A minibinder against a Eubacteriales surface protein repeat

The starting design is a 63-residue minibinder that lays a strand alongside a strand of its target and rests a helix on the adjoining loop. The target is a bacterial surface protein 26-residue repeat from Eubacteriales, possibly one domain of the full protein. All structures and binding outcomes here are computed, not measured.

Target sequence: MSTFFIPHQYKNLIFVPKNKESINLPEDVINIGDCAFEHCKDLNSISLPEGITSIGFRAFGNCSSLSSIELPGGLTEIERSVFSDCSSLSSIGLPEGLTSIGQYAFSNCSSLSSIELPEGLTEIERDVMWYKKS

Starting binder: MKKKIKIILKIKSSEGNEVRFEQEVSSDDDISKVLDVRKKLREALKNGDPKKIEEIKKKYKNL

Here is the predicted structure of the unmutated complex.
Amino acid sequence: MSTFFIPHQYKNLIFVPKNKESINLPEDVINIGDCAFEHCKDLNSISLPEGITSIGFRAFGNCSSLSSIELPGGLTEIERSVFSDCSSLSSIGLPEGLTSIGQYAFSNCSSLSSIELPEGLTEIERDVMWYKKS
Amino acid sequence: MKKKIKIILKIKSSEGNEVRFEQEVSSDDDISKVLDVRKKLREALKNGDPKKIEEIKKKYKNL
Repeated sequence: MSTFFIPHQYKNLIFVPKNKESINLPEDVINIGDCAFEHCKDLNSISLPEGITSIGFRAFGNCSSLSSIELPGGLTEIERSVFSDCSSLSSIGLPEGLTSIGQYAFSNCSSLSSIELPEGLTEIERDVMWYKKS
Repeated sequence: MKKKIKIILKIKSSEGNEVRFEQEVSSDDDISKVLDVRKKLREALKNGDPKKIEEIKKKYKNL
């Protein structure tokens, strides 16, 4: 069982198996909960359903093998630390409707060398791309 | 050594003209300042002032 025992109420994804290289989400997921994919260290790619409008605190924290991600078009904010410690992330697609990027959202994304900001973006918190020295 | 990151902006005028701007920043910079540069570029583009656009690009190539 790779994706369908997802504890959900009101279409909220709470957590996933941590040992998968890829995960297929149910199409009716609206919200990715706090830490839902945290420490999914083998995850190298994921497709997010376009109906998602919320991705919680540290939802992809320490997804250290994730190399790219396209965020769904209905997402309006990247919350605090969502991609913190995604050390292999080299490409991210930000949706045109994104208005804010939270603190530490891309912290320790050591493979991320460029990012295109969407035109509607109005708020960028401090330390979005903070990089911890070893 | 600070990590360098390239910020890419695409700025459109109400008339459909478009400017692409790249700005190199360090990972510990206050990246929100890039939005101030975007505002300056939008104004220059609105006025149809290509010399001003190039002046802004050169002035703010690095934070």

The binder's Lys6 and Ile8 form backbone hydrogen bonds with target Ser113, Ile115 and Leu117, and its Lys10 makes a salt bridge to target Glu116. From the helix, Ile31 and Leu35 lean on target Ile124, while Arg38 and Arg42 hydrogen-bond to the backbone of target Glu119. Each step modifies the running best, and swaps are always in the binder.

Step 1, Gln23→Pro + Arg38→Ile, is favored by the calculation and becomes the running best. Position 38 trades hydrogen bonds to the backbone of target Glu119 and Leu121 for packing against Glu119, and binder Leu35 gains contact with target Leu121 and Glu123. The shorter side chain may let the helix settle more snugly. Position 23 has no lasting target contact, though its contribution cannot be separated.

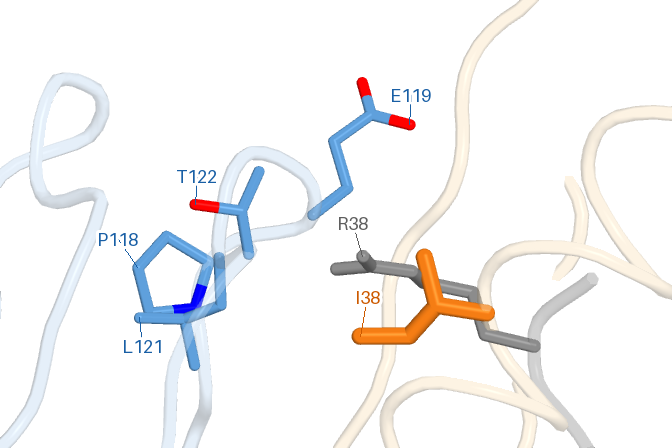
Arg38→Ile near target Glu119 and Leu121, with the old side chain gray, the new one orange and target residues blue. The close-ups each come from a single predicted structure, whose polar contacts are dashed; a bond that most other predictions lack is treated as absent in the text.

Step 2, Ile7→Tyr + Ser32→Asp, is strongly disfavored. The original residues touch target Leu117 and Ile124, respectively, but the variant cannot be placed reliably. A bulky ring or a carboxylate may fit poorly against these aliphatic side chains.

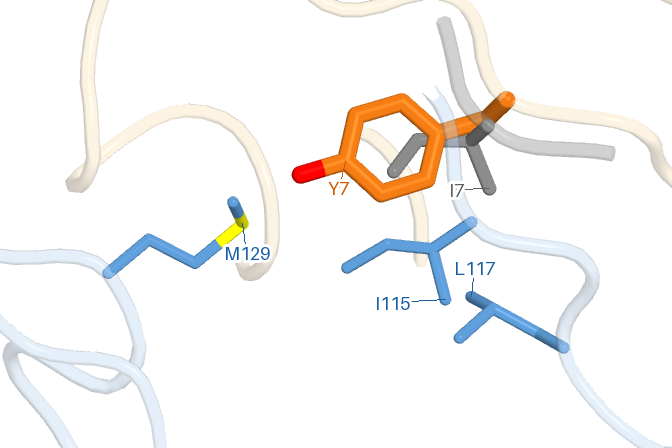
Ile7→Tyr beside target Ile115, Leu117 and Met129.

Step 3, Ser27→Gln + Leu35→Ile + Ile38→Val, is expected to reduce affinity. Gln27 reaches target Tyr131, but position 35 loses target Leu121 and the smaller Val38 only grazes target Glu119. Looser packing along the helix is a plausible cause.

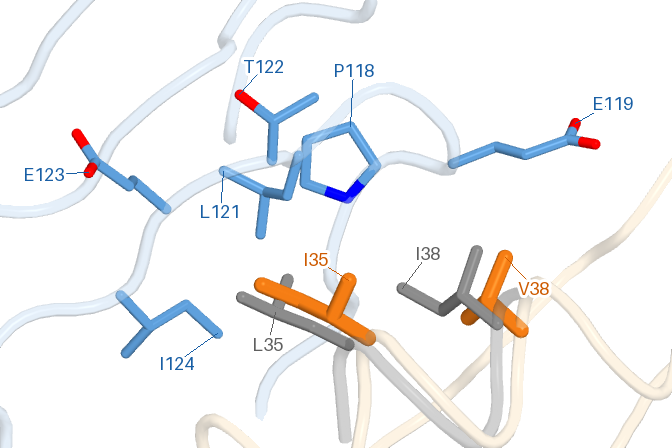
Leu35→Ile + Ile38→Val with target Glu119, Leu121 and Ile124.

Step 4, Met1→Leu + Arg42→Met, is expected to give a much weaker binder. Met1 hardly meets the target, whereas Arg42 donates a hydrogen bond to the backbone of target Glu119, which a methionine side chain cannot do. That loss may matter, but no dependable binding mode emerges to confirm it.

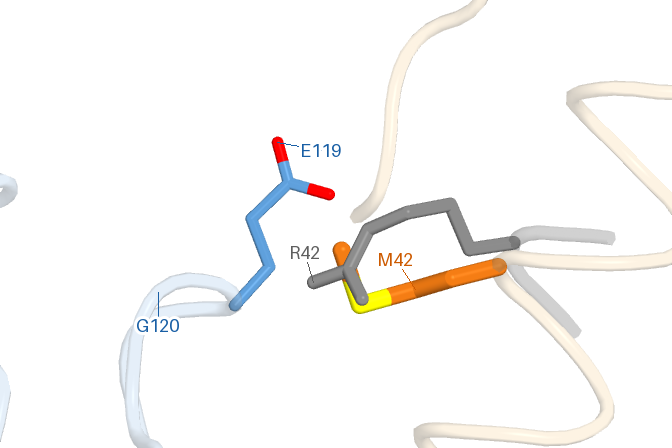
Arg42→Met near target Glu119 and Gly120, with the variant overlaid on the earlier pose.

Step 5, Ile7→Leu + Ser27→Asp, leaves predicted affinity about unchanged, and the running best stays. Leucine preserves the hydrophobic contact with target Leu117, while position 27 gives up only glancing contacts.

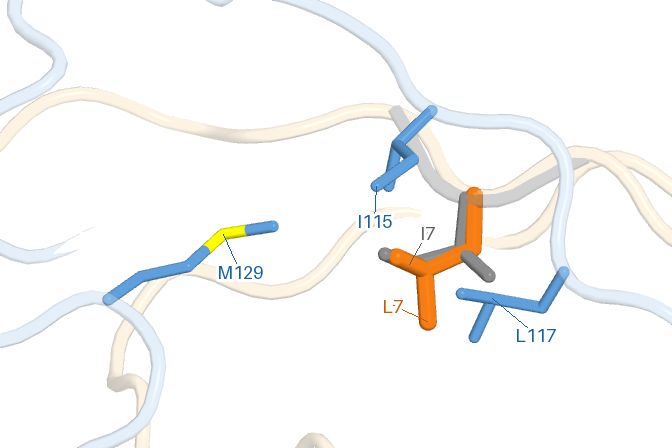
Ile7→Leu beside target Ile115, Leu117 and Met129.

Step 6, Ser32→Arg + Val34→Met, is expected to enhance affinity, and both swaps are carried forward. Arg32 keeps serine's contact with target Ile124 and adds a hydrogen bond to its backbone. Met34 rests on target Leu117, which valine scarcely reaches. Both longer side chains appear to bridge gaps, and either could account for the gain.

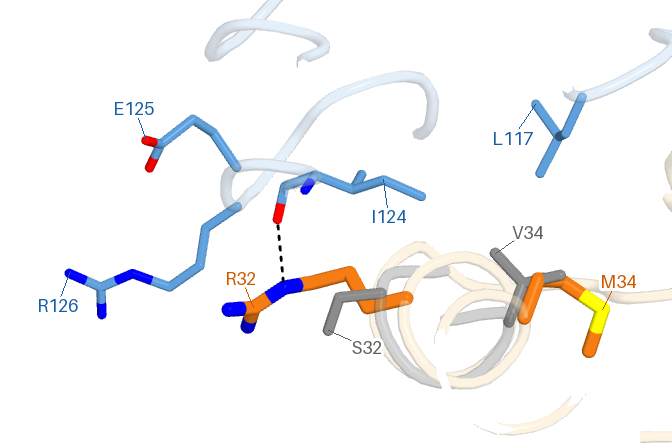
Ser32→Arg + Val34→Met with target Leu117, Ile124, Glu125 and Arg126.

Step 7, Ser26→Pro + Ile38→Ser, is heavily disfavored by the calculation. Beforehand, the Ser26 backbone hydrogen-bonds to target Trp130 and Ile38 lies against target Glu119; afterwards, the binder's placement is uncertain. Proline restricts the backbone and lacks an amide hydrogen, while serine offers little packing surface, so both contacts may suffer.

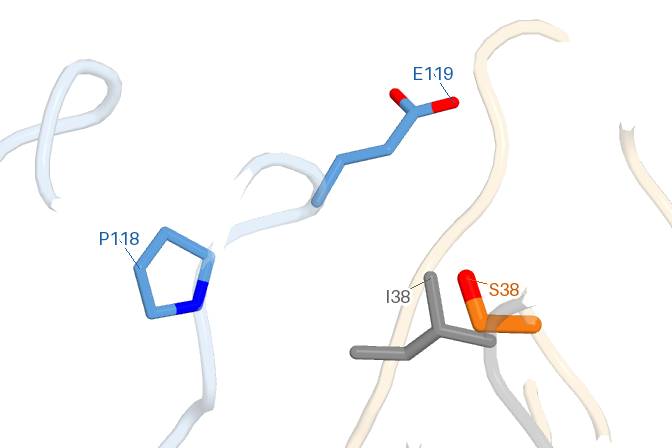
Ile38→Ser next to target Pro118 and Glu119.

Step 8, Met1→Asn + Asp28→Asn + Arg42→Gln, is expected to make a stronger binder and becomes the running best. Asn28 retains the hydrogen bonds to the backbone of target Val128, Met129 and Trp130 while removing a negative charge beside target Asp127. Gln42 gives up a salt bridge with target Glu119 but still bonds to its backbone, and position 1 has no steady contact. Relief of charge repulsion is a likely explanation, although no variant isolates it.

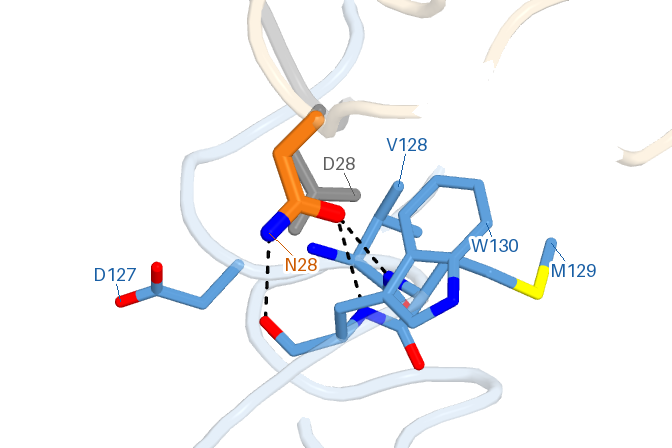
Asp28→Asn with target Asp127, Val128, Met129 and Trp130.

Step 9, Lys6→Leu + Ser27→Val, is disfavored. Leu6 maintains the strand pairing, and Val27 gains contact with target Met129 and Tyr131. Its neighbor Asn28, however, loses target Asp127 and exchanges a hydrogen bond to the Val128 backbone for one to Tyr131, which suggests an unhelpful local shift.

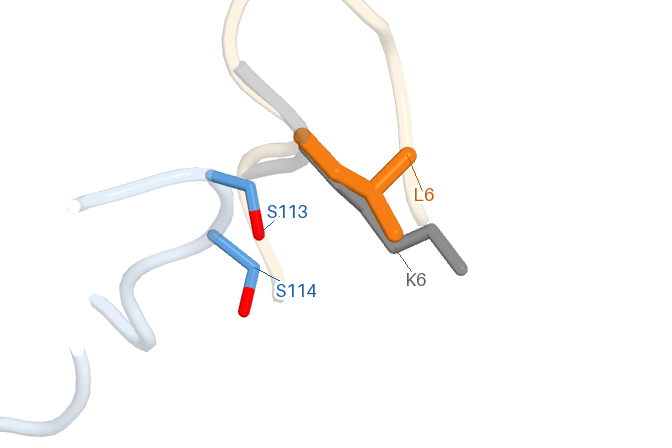
Lys6→Leu alongside target Ser113 and Ser114.

Step 10, Asn28→Glu + Gln42→Lys, is expected to lower affinity. Both positions keep their hydrogen bonds to the target backbone, but Glu28 returns a negative charge to the vicinity of target Asp127. Binder Ile5 and Ile31 also lose target Trp130, so charge and packing may both contribute.

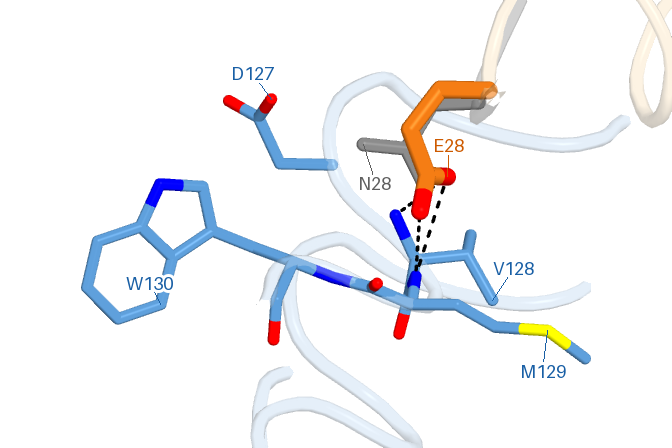
Asn28→Glu with target Asp127, Val128, Met129 and Trp130.

Step 11, Ile7→Leu + Ile8→Leu + Gln42→His, is expected to reduce affinity sharply. Leu8 preserves the strand pairing, but Leu7 now only skims target Leu117, and His42 lacks the hydrogen bond to target Glu119. Since Leu7 is tolerated in step 5, the other swaps or the combination probably explain the drop.

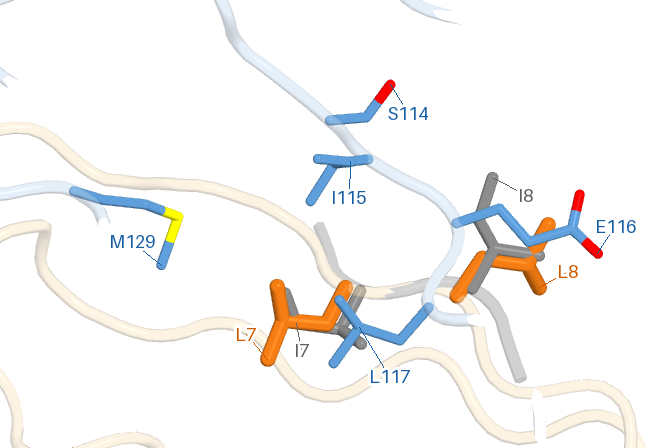
Ile7→Leu + Ile8→Leu along target Ser114 through Leu117, with Met129 also shown.

Step 12, Ile5→Tyr + Gln42→Arg, is disfavored by the calculation. Arg42 restores the salt bridge with target Glu119, but position 5 exchanges target Trp130 for Leu112, and binder Asn28 loses its hydrogen bonds to target Val128 and Met129. The larger ring may displace this end of the interface.

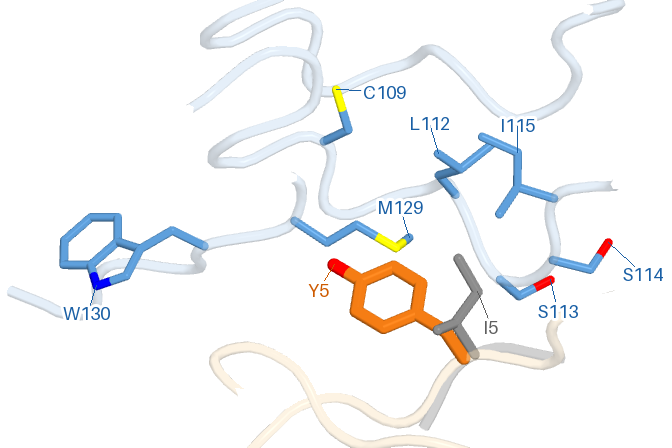
Ile5→Tyr among target Leu112, Ser113, Met129 and Trp130.

Step 13, Ile5→Lys + Asn28→Gln + Asp30→Gly, is expected to yield a far weaker binder. There is no trustworthy model of the complex to explain why. Lysine would bring charge to where Ile5 meets target Met129 and Trp130, glutamine would lengthen a well-placed hydrogen-bonding side chain, and glycine could destabilize the helix even though Asp30 has no steady target contact.

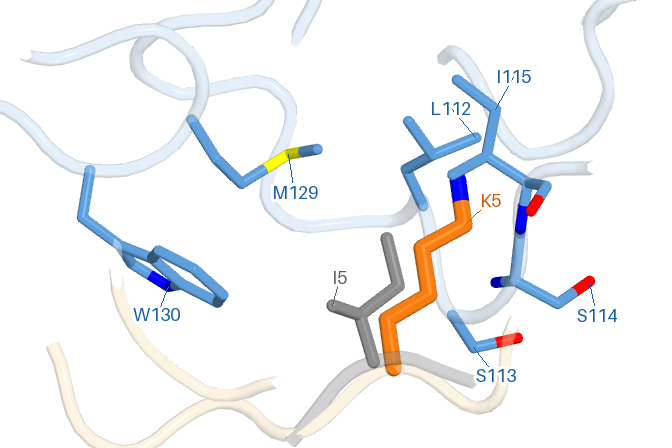
Ile5→Lys near target Ser113, Met129 and Trp130, with the variant overlaid on the earlier pose.

Step 14, Ile7→Leu + Ile31→Leu + Arg32→Glu, is disfavored. Leu7 still meets target Leu117, but binder Met34 no longer does, and position 31 loses target Met129. Glu32 forfeits arginine's hydrogen bond to target Ile124 and its contacts with Glu125 and Arg126. A carboxylate cannot donate such a bond and may be repelled by Glu125.

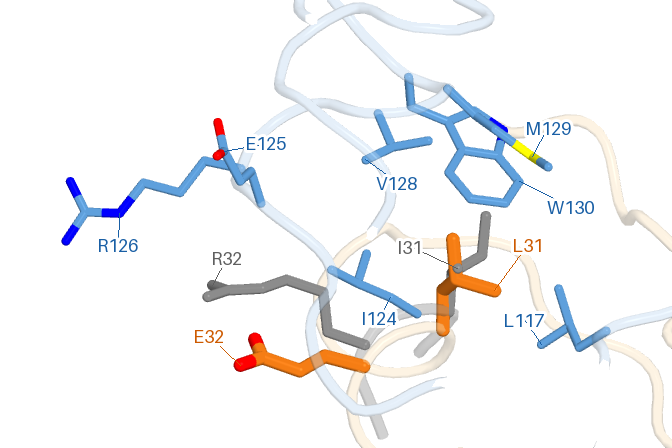
Ile31→Leu + Arg32→Glu with target Ile124, Glu125, Arg126 and Met129.

Step 15, Ile5→Gln + Leu35→Trp, is expected to cut affinity greatly. The binder sits differently: Gln5 leaves target Met129 and Trp130 for the backbone of Ser110, while Trp35 leaves target Leu121, Thr122 and Glu123 for Leu117, Val128 and Met129, retaining Ile124. An oversized ring, the loss of a hydrophobic anchor, or both could drive the move.

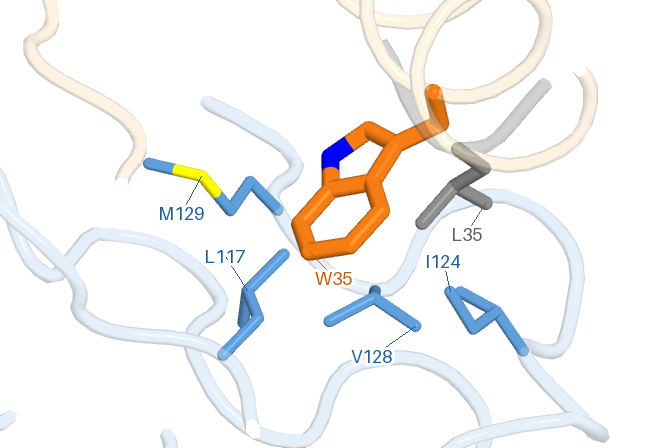
Leu35→Trp with target Leu117, Ile124, Val128 and Met129, the old binder overlaid on the new pose.

Step 16, Ile5→Val + Asn28→Arg, is expected to weaken binding. Val5 keeps target Met129 but falls short of Trp130. Arg28 loses asparagine's hydrogen bonds and merely brushes target Tyr131. Fit therefore seems to matter more here than offering an opposite charge to target Asp127.

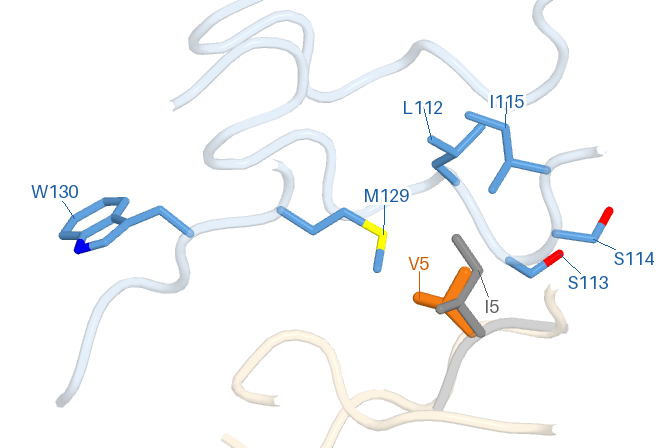
Ile5→Val among target Ser113, Ser114, Met129 and Trp130.

Step 17, Arg32→Gln + Ile38→Met, is disfavored by the calculation. Gln32 holds the hydrogen bond to target Ile124 but loses Glu125 and Arg126. Met38 adds target Pro118, while binder Met34 slips off target Leu117. The lost packing apparently outweighs the new contact.

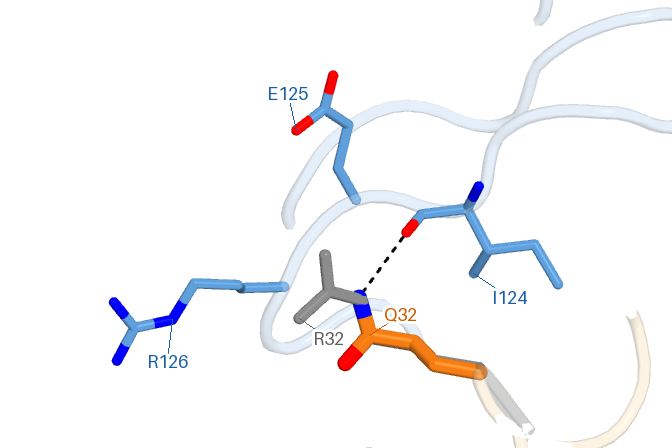
Arg32→Gln beside target Ile124, Glu125 and Arg126.

The overall best is the design from step 8, which is expected to be a much stronger binder than the start. It carries Met1→Asn + Gln23→Pro + Asp28→Asn + Ser32→Arg + Val34→Met + Arg38→Ile + Arg42→Gln, and its interface is predicted with confidence.

Final binder: NKKKIKIILKIKSSEGNEVRFEPEVSSNDDIRKMLDVIKKLQEALKNGDPKKIEEIKKKYKNL

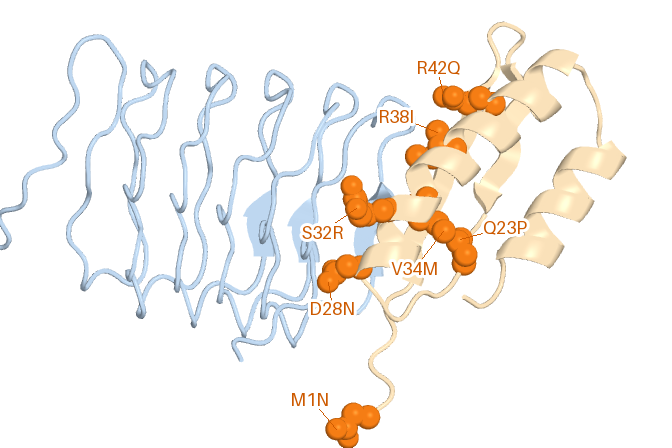
The whole final complex, with the target pale blue, the binder pale orange and side chains that differ from the start as orange spheres.

The predictions favor a binder that pairs with the target strand through the backbone at positions 6 and 8, with Lys10 facing target Glu116. Around this pairing they favor medium-sized hydrophobic side chains: Ile5 and Ile31 on target Met129 and Trp130, Ile7 and Met34 on target Leu117, Leu35 along target Leu121 to Ile124, and Ile38 against target Glu119. For the target loop's exposed backbone they prefer hydrogen-bond donors of suitable length, namely a short, neutral Asn28, a long Arg32 and Gln42.

The calculation disfavors designs with aromatic rings at binder positions 5, 7 or 35, polar residues at 5, acids at 28 or 32, longer side chains at 28, smaller ones than isoleucine at 38, or a residue at 42 that gives up the bond to target Glu119. Because every step combines swaps, these are inferred patterns rather than separate effects of single residues.